Target, a DUF309 domain-containing protein from Pseudomonadota: MTDAEFLAALESARLSPAEFGHRAHLRAAWLYLSGRPFLEACIAMRDSLQRFAASIGKAGLYHETITLAFMSLVAEQMARHPGADWQTLLRLEPELCERDLLSRYYSPERLQDAAARHVLLLNPRAAQEGKEAAST

Starting nanobody: QVQLQESGGGLVQAGGSLRLSCAASGSDISFYIMGWYRQAPGKQRELVAHSFRSGRTDYADSVKGRFTISRDNAKNTVYLQMNSLKPEDTAVYYCNAQRSLGFGFLETYWGQGTQVTVSS

Co-folded model of the target and the binder:
Amino acid sequence: MTDAEFLAALESARLSPAEFGHRAHLRAAWLYLSGRPFLEACIAMRDSLQRFAASIGKAGLYHETITLAFMSLVAEQMARHPGADWQTLLRLEPELCERDLLSRYYSPERLQDAAARHVLLLNPRAAQEGKEAAST
Amino acid sequence: QVQLQESGGGLVQAGGSLRLSCAASGSDISFYIMGWYRQAPGKQRELVAHSFRSGRTDYADSVKGRFTISRDNAKNTVYLQMNSLKPEDTAVYYCNAQRSLGFGFLETYWGQGTQVTVSS
């Protein structure tokens, strides 16, 4: 599936859950970030994720903090690897492929805060310093 | 859809023990971070313990050394062994299941809660 075909399928909610795993989420993030400024890419990504979740009857899955944190991480790595396509970027930065990458930044209870689904939450520095993020 | 049902709560004297159970259905708990939370009247819900998919556990400072979280994947059940109970442990205890489905999505499920009351 080409990048154009992939985005068309995502935006029309024609992807199955098996076709839209973590790696496919990273593909979508890269495509949106490649074609527009960061905030516009975040809006496009949020709209696609919300549409997908609704299409499978699970609208409550969407999580703003996780989405925006990952968009920021992808954008940061894109800036460090100009010219890389999404497959090359993920090969160069394999940590992005870790589903639990954000456990390095957020505790499970922080991500369960109801506000985190709707806004980007920051971590209080004191709470973060006391936790080991490598085990999830 | 995961459904969580807590049991094992009740009234106990200070210094006593209780074992809470959380039976899960609809999915395998091996895919989830499982947790116990509690809420006392007039207070916010707070973490008690997590059981991570890796086998690691984490505890609130107030319960370390007294409480133990464990899993039985064959029974699809999570436990909280509560020893040396104090009146301050009085709360409704909730089971929780959480799974990151990767970028942008978080599954979370809660049980209905079970009351634990510790008398002095």

The site was mostly helical. The binder's CDR3 lay against a hydrophobic patch around target L49, F52 and F70 and paired its backbone with target L61 and H63. CDR2 and framework residues met target P108, E109 and Q112. Numbering is sequential along each chain and follows no antibody scheme. Nothing was tested at the bench; structures and binding effects alike were computed.

The first variant was S100L, in CDR3, where the serine had hydrogen-bonded to the backbone of target R99. It was a better predicted binder and became the running best. The leucine rested against target I66, L102 and L111, and covering these nonpolar side chains probably outweighed the lost hydrogen bonds, including those from the binder's F103 backbone to target H22 and H25.

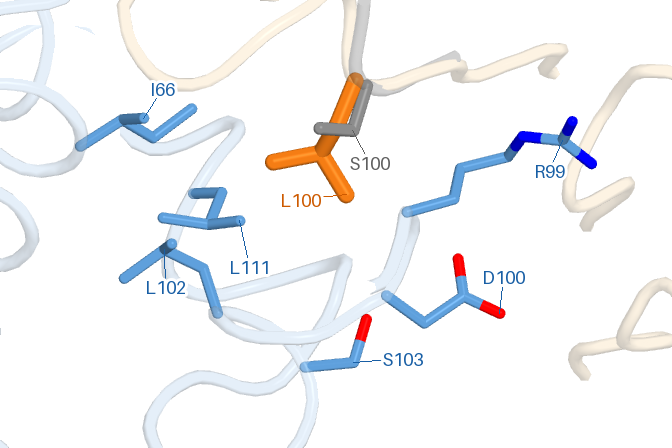
S100L near target I66, R99, L102 and L111, with the old side chain gray, the new one orange and target residues blue. Here and below, any dashes link polar atoms that lie close in one sampled model; the text goes by what most predictions agree on, which may be fewer bonds.

R53E+F103Q changed a CDR2 arginine lying close to the like-charged target R99, and a CDR3 ring that touched target H22, H25, F70 and several residues from L96 to L102. Predicted affinity was essentially unchanged, and the running best stood. Binder E53 only grazed target R99, while Q103 met target F70 and L101 and hydrogen-bonded to the E98 backbone. The ring may have been dispensable, or the two replacements may have offset each other.

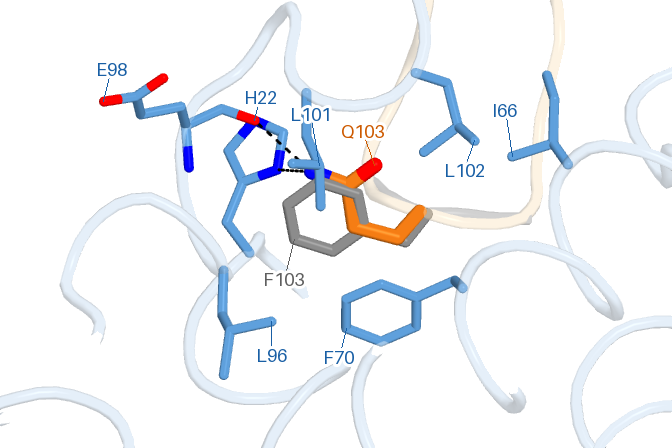
F103Q with target H22, F70, E98 and L101.

G104K put a lysine on a CDR3 glycine whose backbone bonded to that of target H63. The modelled interaction got much weaker, and the variant was dropped. It could not be placed reliably on the target, so its contacts were unknown; a lack of room for the side chain was one plausible cause.

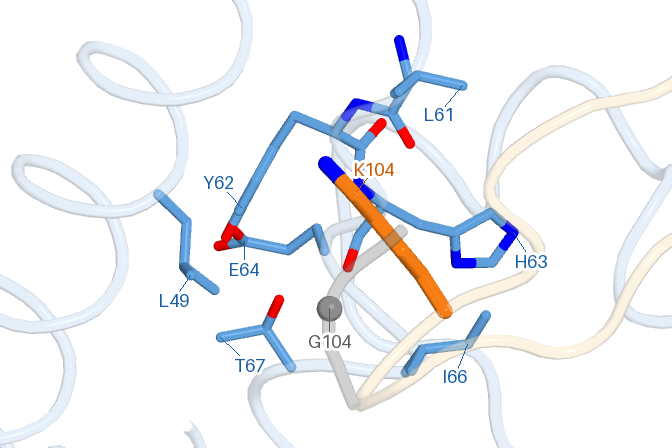
G104K laid onto the earlier design's pose, among target L49, Y62, H63 and T67.

Next came F105V+E107L in CDR3. The phenylalanine had sat among target F20, H25, L49, F52, L61 and Y62, and the glutamate against target L61. The pair came out behind in the prediction and was not kept. The valine reached only target L61, and the leucine touched target K58. An underfilled hydrophobic pocket seemed the likeliest cost, although neither replacement was tried alone.

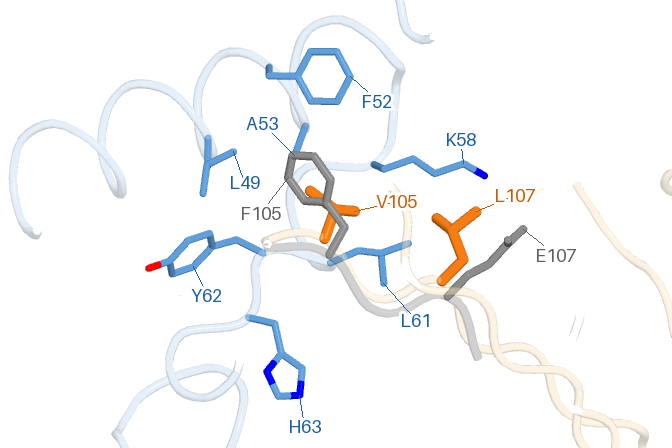
F105V+E107L with target L49, F52, K58 and L61.

L106E replaced a CDR3 leucine that lay against target H63, I66, L111 and R117. Predicted affinity decreased sharply, so the leucine stayed. The glutamate kept the backbone bonds to target L61 and R117 and added a salt bridge to R117, but lost L111. The ion pair apparently could not repay the cost of drawing a charge out of water into a partly nonpolar site.

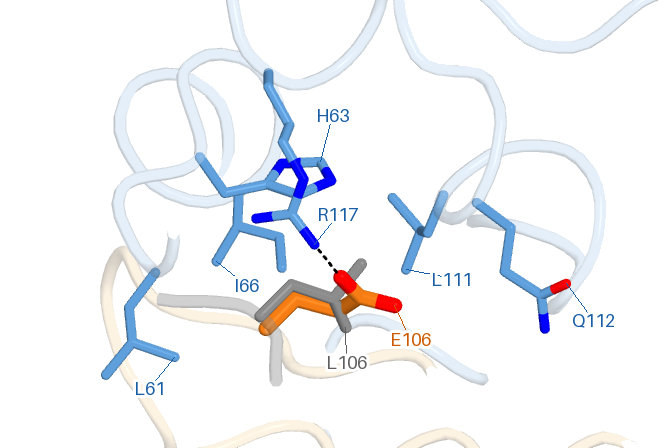
L106E with target H63, I66, L111 and R117.

G102R+G104P altered two CDR3 glycines, the first brushing target H22 and H25, the second bonded to the target H63 backbone. This was a far poorer predicted binder and was discarded. The arginine touched target G21 and H25, and the proline target L49, I66 and T67, but the H63 bond was gone. Proline lacks an amide hydrogen and restricts the backbone, which could explain the loss, though the arginine may have contributed.

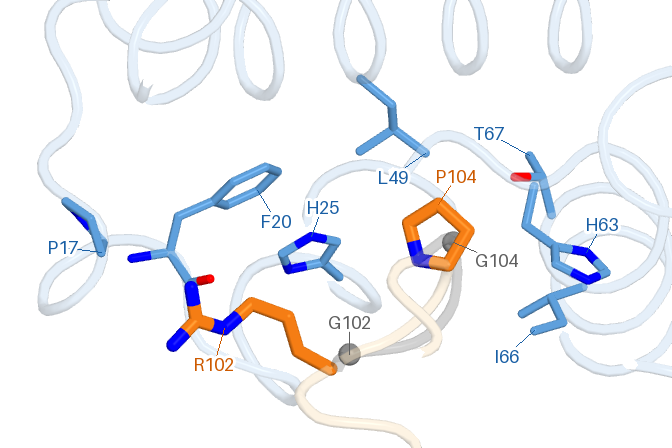
G102R+G104P with target H25, L49, H63, I66 and T67.

L100F+G102R combined that arginine with a replacement of the leucine resting on target I66, L102 and L111. It was predicted to impair binding, and the running best was retained. The phenylalanine kept those partners and added target R99, D100 and S103, while the arginine bonded to the backbones of target P17 and F20. Binder Y37 and R53 lost contacts, so the added bulk may have shifted the nanobody; neither replacement could be singled out.

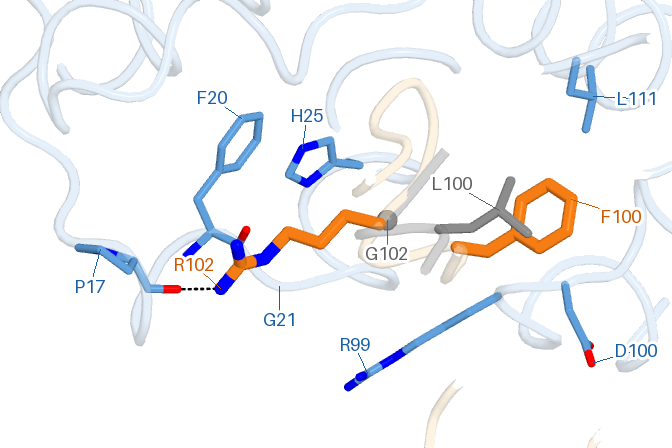
L100F+G102R with target P17, F20, R99, D100 and L111.

In CDR1, I33W enlarged a residue that touched target P108. The prediction hardly moved, and the isoleucine was kept. The tryptophan spread across target D100, S103, P108 and L111, and the contacts did not explain why this wider coverage earned nothing.

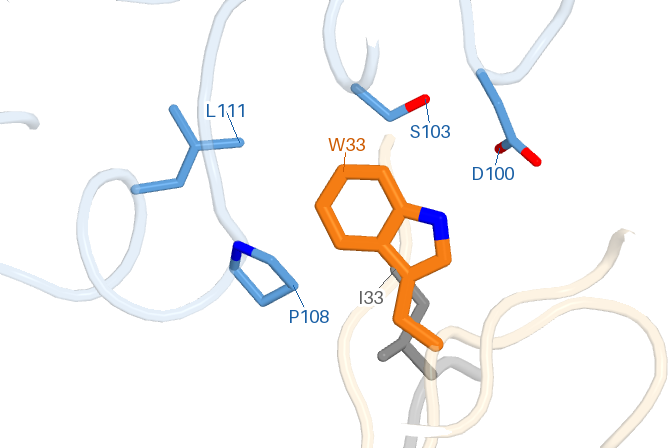
I33W with target D100, S103, P108 and L111.

F52D exchanged a binder CDR2 ring, also resting on target P108, for a short acid. It came out about level in the prediction and was not adopted. The aspartate found no lasting partner, which suggested that the ring's contact had been worth little.

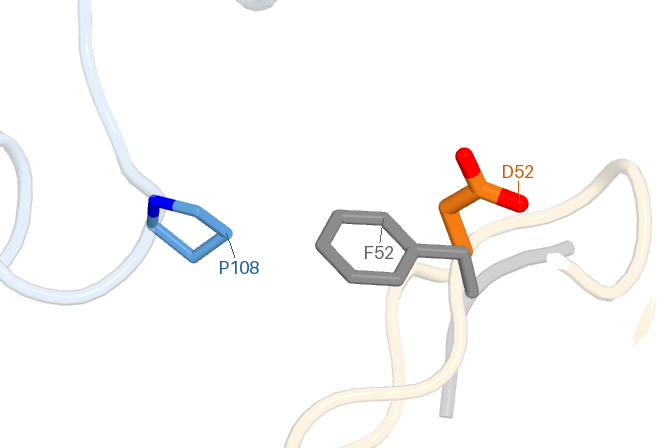
F52D beside target P108.

G104R returned to the glycine paired with the target H63 backbone. It fell far behind in the prediction and was set aside. As with lysine, no dependable binding geometry emerged. All the variants at this position were consistent with a need for glycine's small size or backbone freedom.

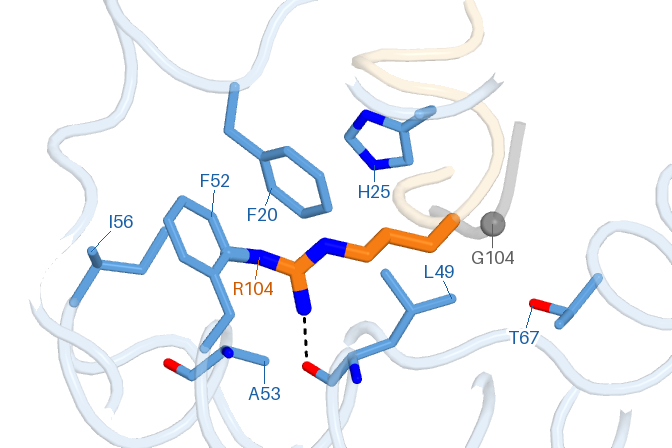
G104R with target F20, H25, L49 and F52.

F103A+T108V trimmed the CDR3 ring that touched target H22, H25, F70 and the L96 to L102 stretch, and replaced a CDR3 threonine hydrogen-bonded to target Q112. The modelled interaction got stronger, and both replacements joined S100L in the running best. The alanine touched target H25 and F70 and made a backbone bond to H22. The valine lay against target Q112, and binder F105 gained target A53. The loop may have seated better, but the credit could not be divided between the replacements.

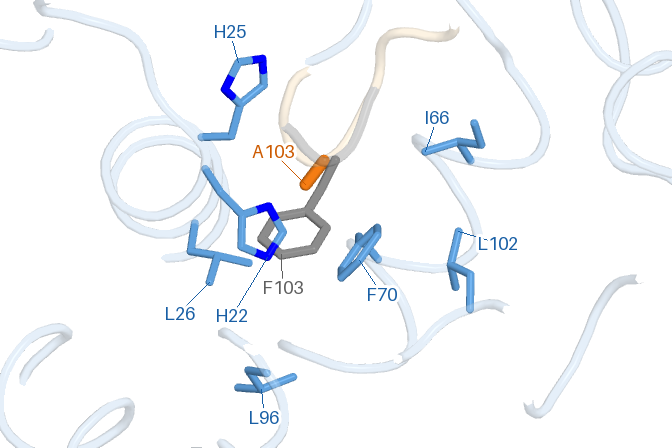
F103A with target H22, H25, F70 and L96.

L106V shortened the leucine lying on target H63, I66 and L111. Predicted affinity decreased, and the variant was dropped. The valine preserved the backbone bonds and the H63 contact but no longer reached target I66 or L111. Together with L106E, this pointed to a need for both length and nonpolar character.

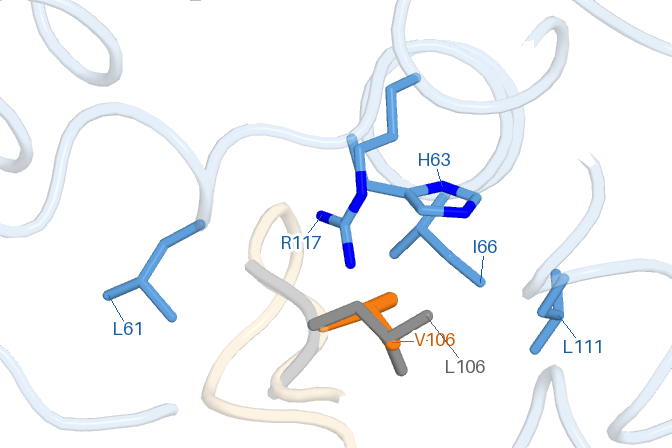
L106V with target H63, I66 and L111.

Q98R replaced a CDR3 glutamine that touched target P108 and hydrogen-bonded to Q112. It was predicted to impair binding severely, so the glutamine remained. The arginine still touched both residues but lacked the hydrogen bond, while binder Y37 and H50 gained bonds to target E109. The missing bond and the longer, charged side chain may have mattered, though the contacts hardly accounted for so large a drop.

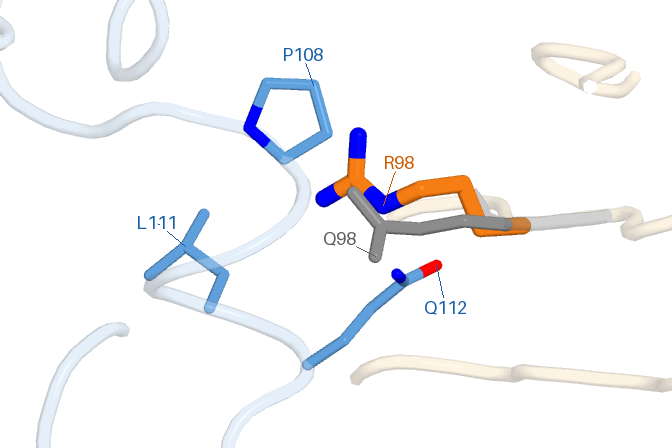
Q98R with target P108, L111 and Q112.

F31E changed a CDR1 phenylalanine that had no consistent contact with the target. It came out ahead in the prediction and was carried into the running best. The glutamate formed a salt bridge with target R99, and binder R53 formed another with target D100. Matching these adjacent, opposite charges probably supplied the gain.

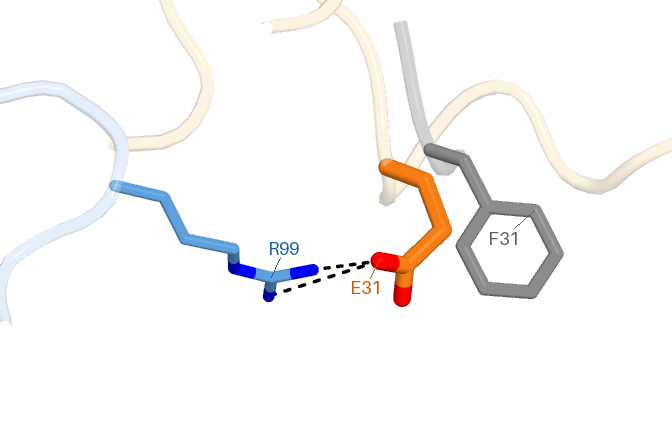
F31E beside target R99.

I33R placed a charge at the CDR1 position touching target P108. Predicted binding stayed about the same, and the running best was unchanged. The arginine still met target P108, and binder Y37 and H50 gained hydrogen bonds to target E109. As with tryptophan, the position seemed tolerant of a very different side chain.

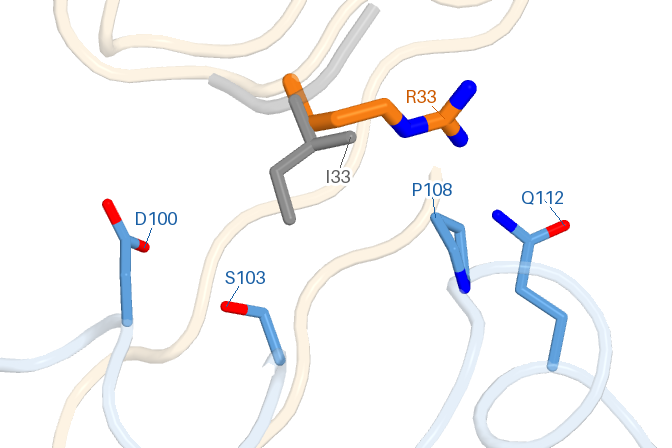
I33R with target D100, S103, P108 and Q112.

The best design overall was F31E+S100L+F103A+T108V, a far better predicted binder than the start, with a confidently modelled interface: QVQLQESGGGLVQAGGSLRLSCAASGSDISEYIMGWYRQAPGKQRELVAHSFRSGRTDYADSVKGRFTISRDNAKNTVYLQMNSLKPEDTAVYYCNAQRLLGAGFLEVYWGQGTQVTVSS

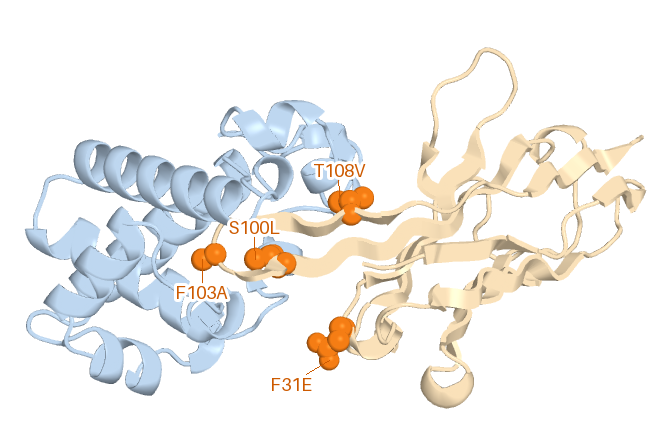
The whole final complex, with the target pale blue, the binder pale orange and the side chains that differ from the start as orange spheres.

The predictions favored an interface carried by the binder's CDR3: glycine at 104 against the target H63 backbone, leucine at 106 reaching target I66 and L111, leucine at 100 on target I66, and glutamine at 98 bonded to target Q112. An aromatic ring at binder 105 probably belonged in the pocket around target L49 and F52. Alanine at 103 and valine at 108 were favored as a pair, and an acid at 31 suited target R99, while binder positions 33 and 52 were indifferent to the replacements tried. The predictions argued against replacing glycine 104, charging or shortening 106, arginine at 98 and, less certainly, shrinking 105 or adding bulk at 100 and 102 together. Extra contacts alone were a poor guide to predicted affinity.